User: The target is a bacterial DUF4326 domain-containing protein, and the binder is a 115-residue nanobody. What site does it cover?

Target sequence: MPERIQQRRTAGWRKPENTVSVARPGPWGNPWRVGQSALIEWPYAAPTGTPVQVREVPVTAVLAVELYRIAIGPAADEVRAELAGKNLMCFCPLDQPCHADVLLEIANG

Starting nanobody: QLQLVESGGGLVQAGGSMRLSCAASREIDSYEMGWHRQAPGKQRELVAKIIFTRTDYADSVKGRFTISRDNTKNTVYLQMNSLKVEDTAVYYCAARDMPTIEDYWGQGTQVTVSS

Backbone model:
């Protein structure tokens, strides 16, 4: 079963086999960073043609993952094609929310 | 704050190929990237866009043009094949920063397709 792996910067650490980094830089990185503000279109995930308004919000780990889930949704076929069956790694501690979990769910669900 | 510089434009015969490049002054990982074009006397139109690995194209270029990006080089490409005279335009690289919803534009590069 593909799993999330914590990518490390320590000397001697090596990427496991069959593992892809989804950290920045790269095609799968999360645009939203904890500790920054983001502008979001509200209501997000609204049906096509729904009027939206923009709100500035502080980015928490939970919000960063939720915004990522919405943004990556249209690319679900590409995620399955490229990432299915592979472990995904990012620097986030395994006990913290991470966009890698979203990608694992989409790729293998 | 983000600067975009297009290159690769010029004169090409109809049926020919050309590759445009867009060099960004900093990391582009958080950006939706795209190419627009403006022909003389016409409004600027979207040609292609890329977000993550998903690409979308204007109907007039589907099957002929390919957008790609290399985030490690801060560069976006537009491969243009089977060029037609009606592809003649100034081509602009564009970026939208997803967290801030800010748009950035390059200065454009001229593409001229001769019959």
């Amino acid at each position: 079963m593909p799993e999330r792996i914590q990518q490390r910067r320590t000397a001697g650490w090596r990427k496991p086999e069959n593992t892809v980094s989804v950290a920045r830089p790269g095609p799968w990185g999360n645009p939203w960073r904890v500790g920054q503000s983001a502008l979001i279109e509200w209501p997000y995930a609204a049906p096509t043609g729904t009027p939206v308004q923009v709100r500035e919000v502080p980015v928490t780990a939970v919000l960063a993952v939720e915004l990522y889930r919405i943004a990556i949704g249209p690319a679900a076929d590409e995620v399955r094609a490229e990432l299915a069956g592979k472990n995904l790694m990012c620097f986030c501690p395994l006990d913290q929310p991470c966009h890698a979990d979203v990608l694992l769910e989409i790729a293998n669900g | 704050q983000l600067q975009l510089v297009e290159s690769g434009g010029g004169l090409v015969q109809a049926g020919g190929s050309m590759r445009l490049s867009c060099a960004a002054s900093r990391e582009i990982d958080s950006y939706e990237m795209g190419w627009h074009r403006q022909a003389p006397g016409k409004q600027r139109e979207l040609v292609a866009k890329i977000i993550f690995t998903r690409t979308d194209y204007a109907d007039s270029v589907k099957g002929r043009f390919t957008i790609s990006r290399d985030n490690t080089k801060n560069t976006v490409y537009l491969q243009m094949n089977s060029l037609k005279v009606e592809d003649t335009a100034v081509y602009y690289c564009a970026a939208r920063d997803m967290p801030t919803i800010e748009d950035y534009w390059g200065q454009g590069t001229q593409v001229t397709v001769s019959s």

Advisor: The site centers on a target loop from R24 to R33, which mixes arginines, prolines, glycines and tryptophans. Around it lie a strand carrying A38 and L39, the helical residues Y68, A71, I72, E78 and E82, and the loop residues P74 and A75. Numbering is sequential along each chain and follows no antibody scheme. The structures are computed rather than measured, so every binding effect is a prediction.

User: Is the effect of F to Y at position 52 on affinity positive, negative, or null?

Advisor: Negative, by prediction. In CDR2, the binder's F52 nestles among the target's W28, P31, Y68, A71 and I72. With tyrosine, the nanobody cannot be placed reliably. The added hydroxyl may be hard to accommodate in such nonpolar surroundings. The starting design remains the running best.

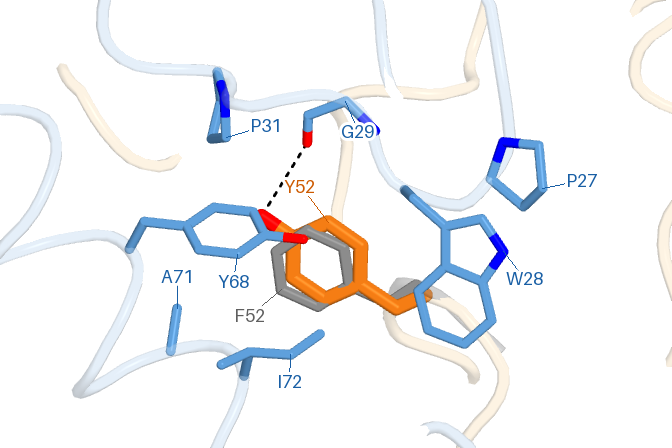
F to Y at position 52, with the old side chain gray, the new one orange, and target residues including W28, P31, Y68 and I72 blue. The close-ups each come from a single predicted structure, whose polar contacts are dashed; the description keeps to bonds found in a majority of the models.

User: Would R to K at position 54 make binding weaker than in the running best, or stronger?

Advisor: Stronger, the prediction says. Both side chains reach from CDR2 to the target's P74, A75 and E78, but lysine drops arginine's hydrogen bond to the P74 backbone. The contacts do not explain the gain. This design becomes the running best.

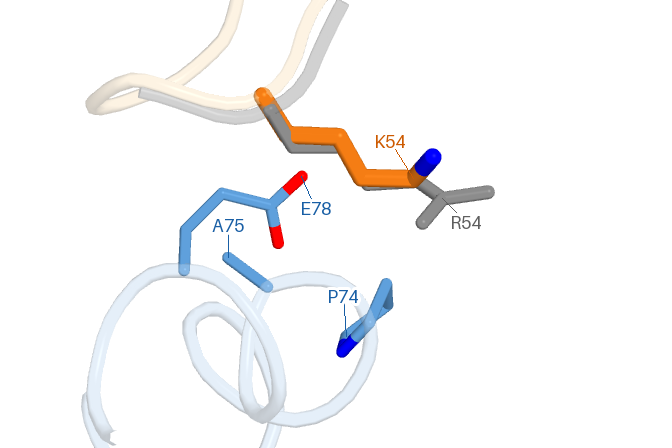
R to K at position 54, beside target P74, A75 and E78.

User: Is the design with F to I at position 52 a stronger binder than the running best?

Advisor: No, it is predicted to be far weaker. Phenylalanine rests against the target's P31, Y68, A71 and I72, whereas isoleucine leaves the binding arrangement uncertain. Being hydrophobic seems insufficient, perhaps because a short, branched chain cannot cover the surface that a flat ring does. F52 stays.

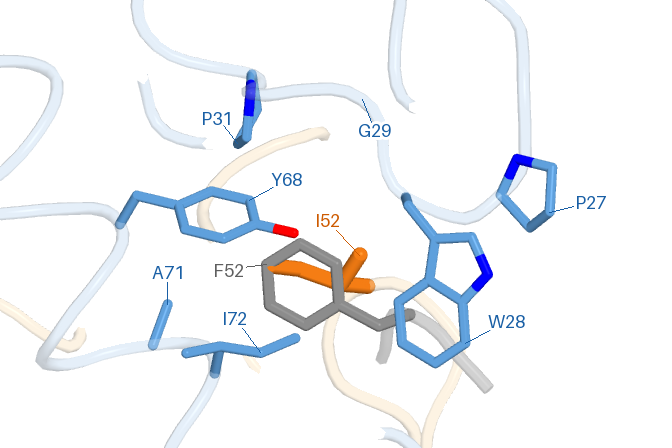
F to I at position 52, among target W28, P31, Y68 and I72.

User: Sort I to E at position 101 into one of three bins: stronger binder, weaker binder, or no change.

Advisor: Weaker binder, as modeled. I101 in CDR3 leans on the target's L39, while glutamate, a poor chemical match for leucine, finds no lasting partner. The nanobody also shifts: its D29 trades target R24 and P25 for P31, and its framework residue N71 loses a hydrogen bond to the target's G26 backbone. I101 is kept.

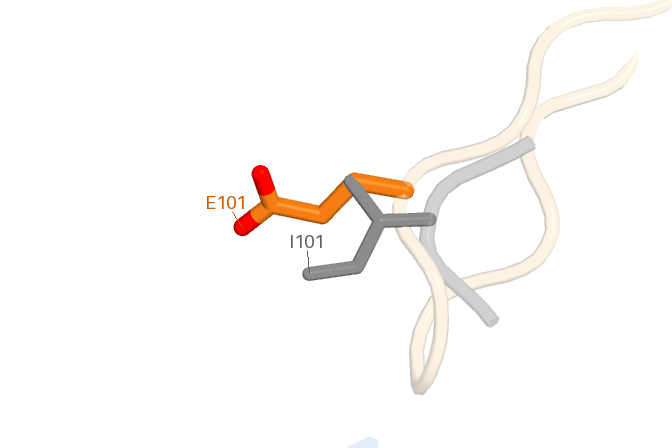
I to E at position 101, with the old binder laid onto the new pose and no target residue near enough to draw.

User: Do K to I at position 54 and I to W at position 101 together undermine what the running best does well?

Advisor: Yes, the pair is predicted to undermine it. The binder's I54 keeps only target A75, giving up P74 and E78, while its W101 retains target L39 and adds target V54. Losing a positive charge near E78 could hurt, as could tryptophan's bulk, but this design cannot separate them. Neither is carried forward.

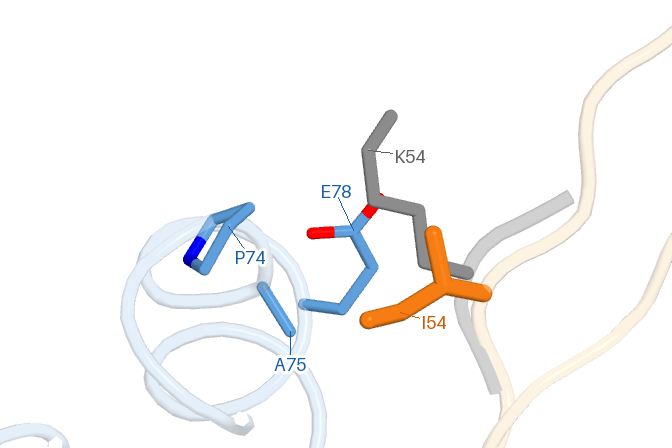
K to I at position 54, near target P74, A75 and E78.

User: Does S to W at position 30 strengthen or weaken the complex?

Advisor: It greatly weakens the predicted complex. The small S30 in CDR1 sits against the target's P31, and the tryptophan design has no dependable placement. There is plausibly too little room beside the target loop for so large a ring. The mutation is dropped.

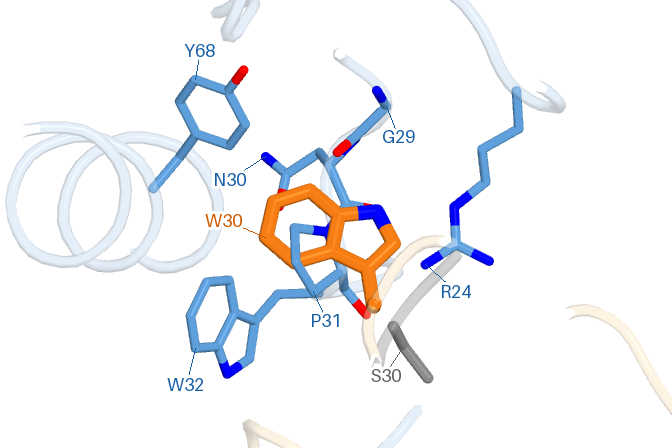
S to W at position 30, laid onto the earlier design's pose near target R24, P31 and W32.

User: Is the effect of M to F at position 98 positive, negative, or null?

Advisor: Strongly negative for computed affinity. M98 in CDR3 lies against the target's P31 and W32. Phenylalanine yields no trustworthy arrangement to inspect, though a rigid ring may fail to fit where flexible methionine can bend. M98 remains.

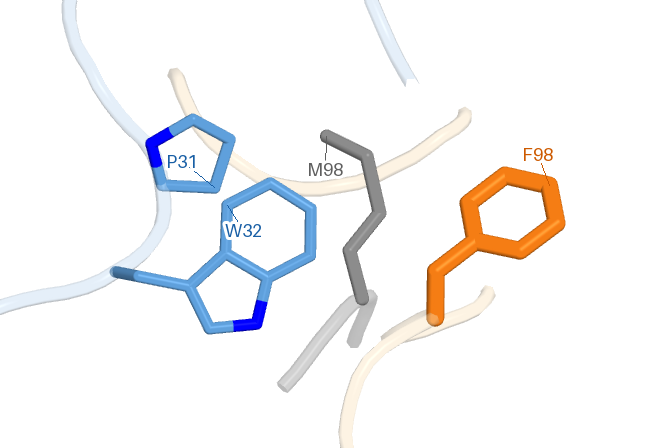
M to F at position 98, laid onto the earlier design's pose beside target P31 and W32.

User: Would S to D at position 30 plus T to R at position 53 bind more weakly than the running best, or more strongly?

Advisor: More strongly, according to the prediction. The binder's D30 keeps the contact with target P31 and adds salt bridges to R24 and R33. In CDR2, R53 still meets target P27 and W28, now reaches E78, and replaces threonine's hydrogen bond to E82 with a salt bridge. Some contacts disappear, including the bridge from binder E27 to target R33. Both new charges complement their surroundings, so this design alone credits neither. Both enter the running best.

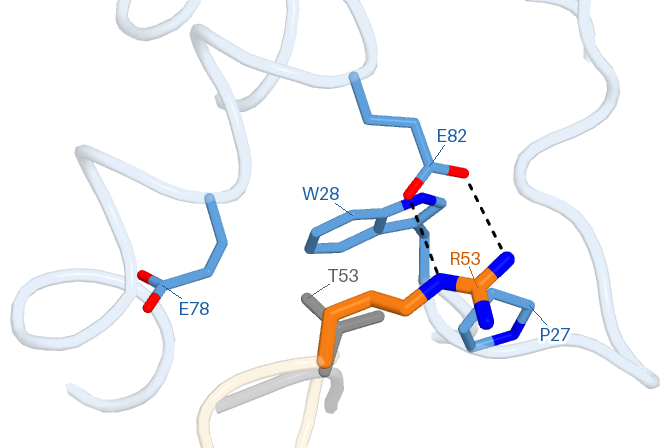
T to R at position 53, with target P27, W28, E78 and E82.

User: Does D to T at position 29 give a stronger binder than the running best?

Advisor: Yes, it is expected to be stronger. D29 in CDR1 touches target P25 and hydrogen bonds to the G26 backbone. Threonine instead bonds to the P25 backbone and contacts R24 and G29, while the binder's N71 gains hydrogen bonds to the backbone of target P25 and G26. A small, neutral hydroxyl side chain may let this region settle more snugly. T29 is carried forward.

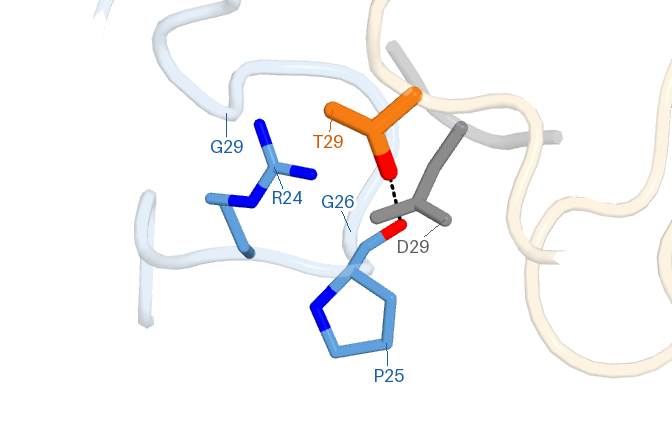
D to T at position 29, against target R24, P25, G26 and G29.

User: Which bin fits D to W at position 30 with F to L at position 52: stronger, weaker, or no change?

Advisor: Weaker, by a large predicted margin. In the running best, D30 pairs with target R24, and F52 covers the patch around target P31 and Y68. The double mutant has no convincing position on the target. Tryptophan at 30 is already costly alone in an earlier design, so leucine's share is unknown. Neither is kept.

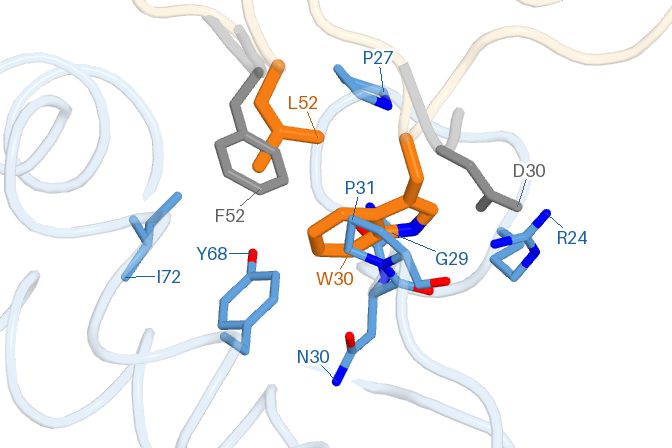
D to W at position 30 and F to L at position 52, laid onto the earlier design's pose near target R24, P31, Y68 and I72.

User: Does I to L at position 51 undermine what the running best does well?

Advisor: No, it builds on it in the prediction. I51 in CDR2 has no consistent target contact, and leucine only grazes target A71, while the binder's K54 loses touch with target E78. Different branching might help seat the neighboring F52, but the contacts offer little explanation. L51 joins the running best.

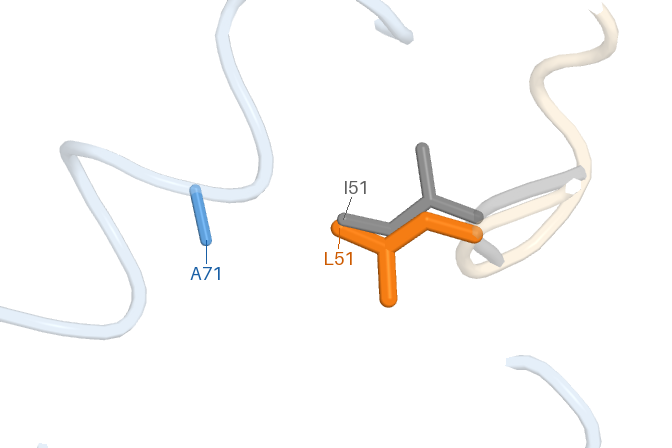
I to L at position 51, near target A71.

User: Does E to N at position 27 strengthen or weaken the complex?

Advisor: It weakens the modeled complex. E27 in CDR1 forms a salt bridge with the target's R24, whereas the shorter, neutral asparagine merely brushes R24 and P25. Lost charge and reach are the likely causes. E27 stays.

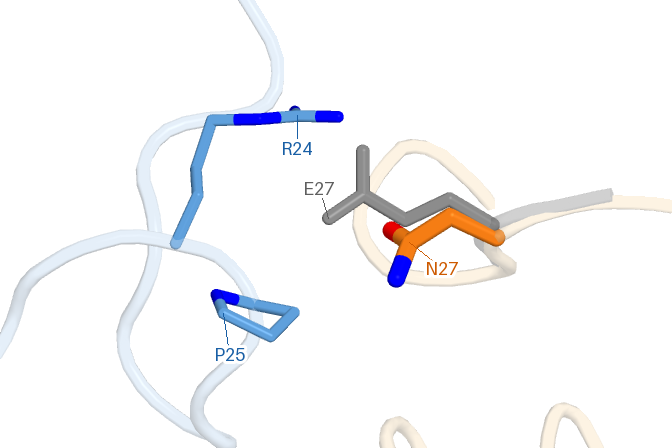
E to N at position 27, beside target R24 and P25.

User: Is the effect of D to S at position 30 on affinity positive, negative, or null?

Advisor: About null, as computed. Serine keeps the contact with target P31 but gives up the salt bridges to R24 and R33, so those apparently bring little net benefit. This suggests that binder R53 drives the earlier paired gain, although the background now differs. The running best keeps D30.

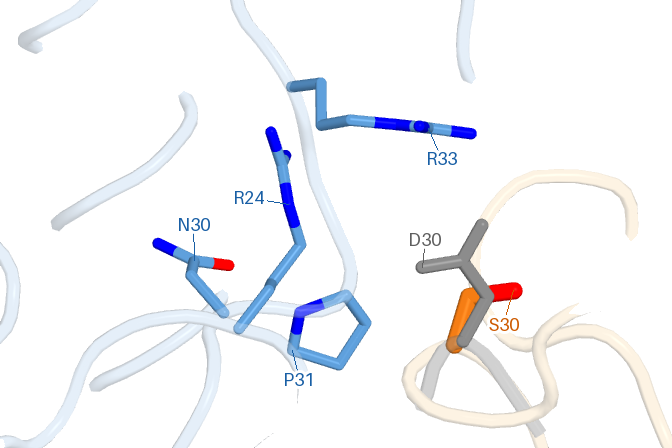
D to S at position 30, with target R24, P31 and R33.

User: Would P to V at position 99 make binding weaker or stronger?

Advisor: Far weaker, the prediction indicates. P99 in CDR3 fits against the target's P31, W32 and A38, and its backbone hydrogen bonds to that of L39. Valine preserves all this and adds target Q36, and binder K54 even gains a salt bridge to target E78. The contacts therefore do not account for the loss. One possibility is that proline's ring holds CDR3 in a shape suited to binding. P99 is retained.

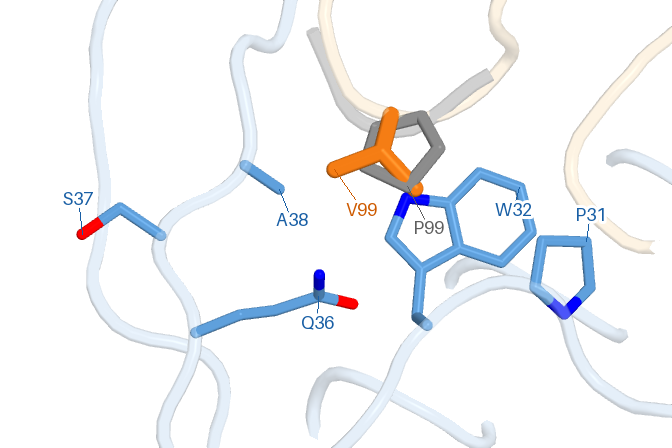
P to V at position 99, near target P31, W32, Q36 and A38.

User: Is the design with P to N at position 99 stronger than the running best?

Advisor: No, it is predicted to be weaker. Asparagine keeps the contact with target W32 and the backbone bond to L39, but exchanges packing against P31 and A38 for a hydrogen bond to the P31 backbone. Binder E27 gains a salt bridge to target R33, while binder D30 and I101 lose target P31 and L39, respectively. This again fits a role for proline's rigidity, and P99 stays.

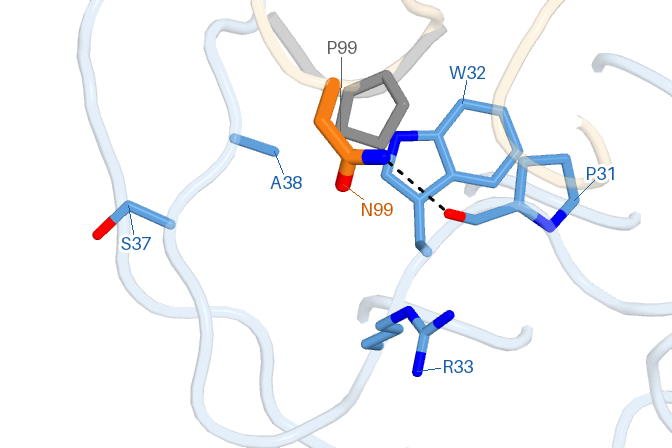
P to N at position 99, near target P31, W32, R33 and A38.

User: Sort E to Q at position 27 with D to Y at position 30: stronger binder, weaker binder, or no change?

Advisor: A much weaker binder, as modeled. Both positions lose their salt bridges, and Q27 only skims target P25. Y30 spreads over target R24, P25, G29 and P31 and hydrogen bonds to the loop backbone. The nanobody shifts, with its R53 gaining a salt bridge to target E78, its T29 losing target R24 and G29, and its F52 losing target W28. Bulk at 30 and lost charge may both contribute. Neither mutation is kept.

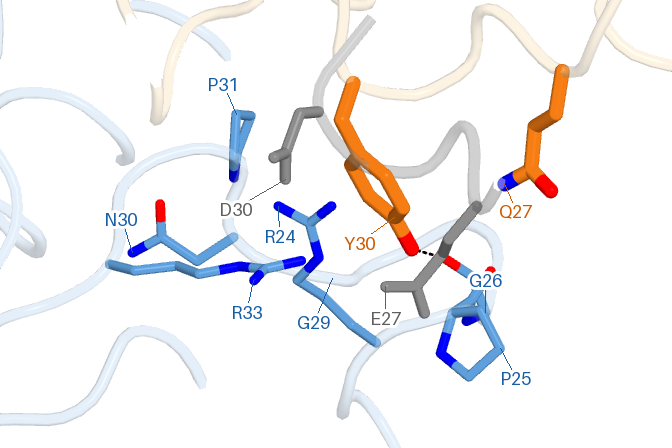
E to Q at position 27 and D to Y at position 30, with target R24, P25, G26, P31 and R33.

User: Do P to V at position 99 and I to F at position 101 undermine the running best?

Advisor: Yes, predicted binding falls sharply. V99 retains proline's contacts, and F101 keeps target L39 while adding target V54. Valine alone already carries a large penalty, so phenylalanine fails to rescue it, and its own effect is unclear. The running best is unchanged.

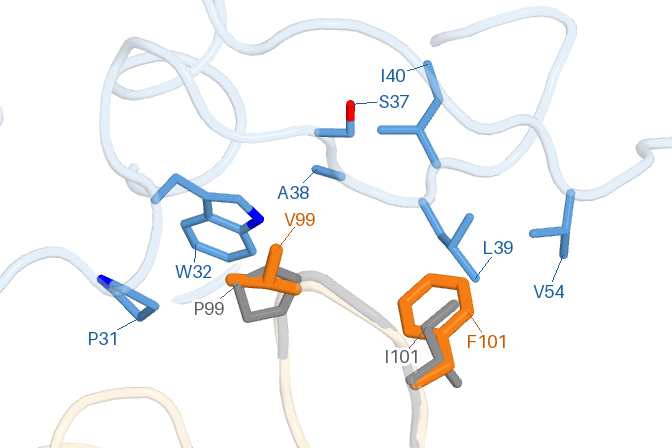
P to V at position 99 and I to F at position 101, with target P31, W32, A38, L39 and V54.

User: Which design is best overall?

Advisor: It combines D to T at position 29, S to D at position 30, I to L at position 51, T to R at position 53 and R to K at position 54. Its predicted binding is far better than that of the start, and its interface is modeled with confidence.

Final nanobody: QLQLVESGGGLVQAGGSMRLSCAASREITDYEMGWHRQAPGKQRELVAKILFRKTDYADSVKGRFTISRDNTKNTVYLQMNSLKVEDTAVYYCAARDMPTIEDYWGQGTQVTVSS

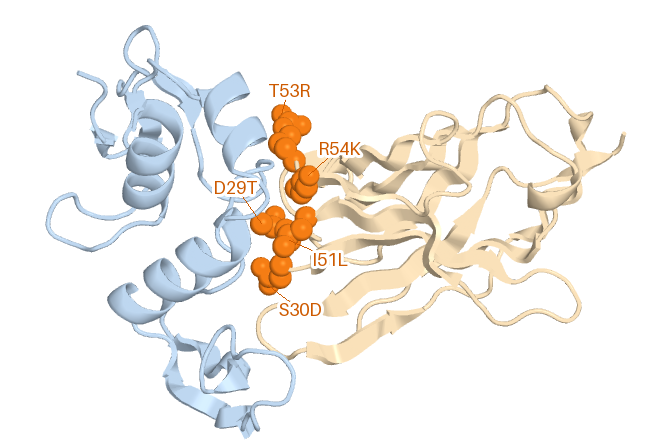
The whole final complex, with the target pale blue, the binder pale orange, and side chains that differ from the start as orange spheres.

User: What does this target want from a binder?

Advisor: The predictions favor a closely fitted nonpolar core around the target's P31. The binder supplies phenylalanine at 52 against target W28, Y68, A71 and I72, with flexible methionine at 98 and rigid proline at 99 against target W32, and hydrophobic isoleucine at 101 beside target L39.

Around that core, they favor complementary charge: glutamate at 27 toward target R24, and probably arginine at 53 toward target E82. They also prefer threonine at 29 along the target's loop backbone and, for less evident reasons, leucine at 51 and lysine at 54. At 30, small size appears to matter more than charge.

They disfavor large rings at 30, tyrosine or isoleucine at 52, phenylalanine at 98, valine or asparagine at 99, asparagine at 27 and glutamate at 101. Extra contacts alone are a poor guide, since a design can gain them and still lose predicted affinity.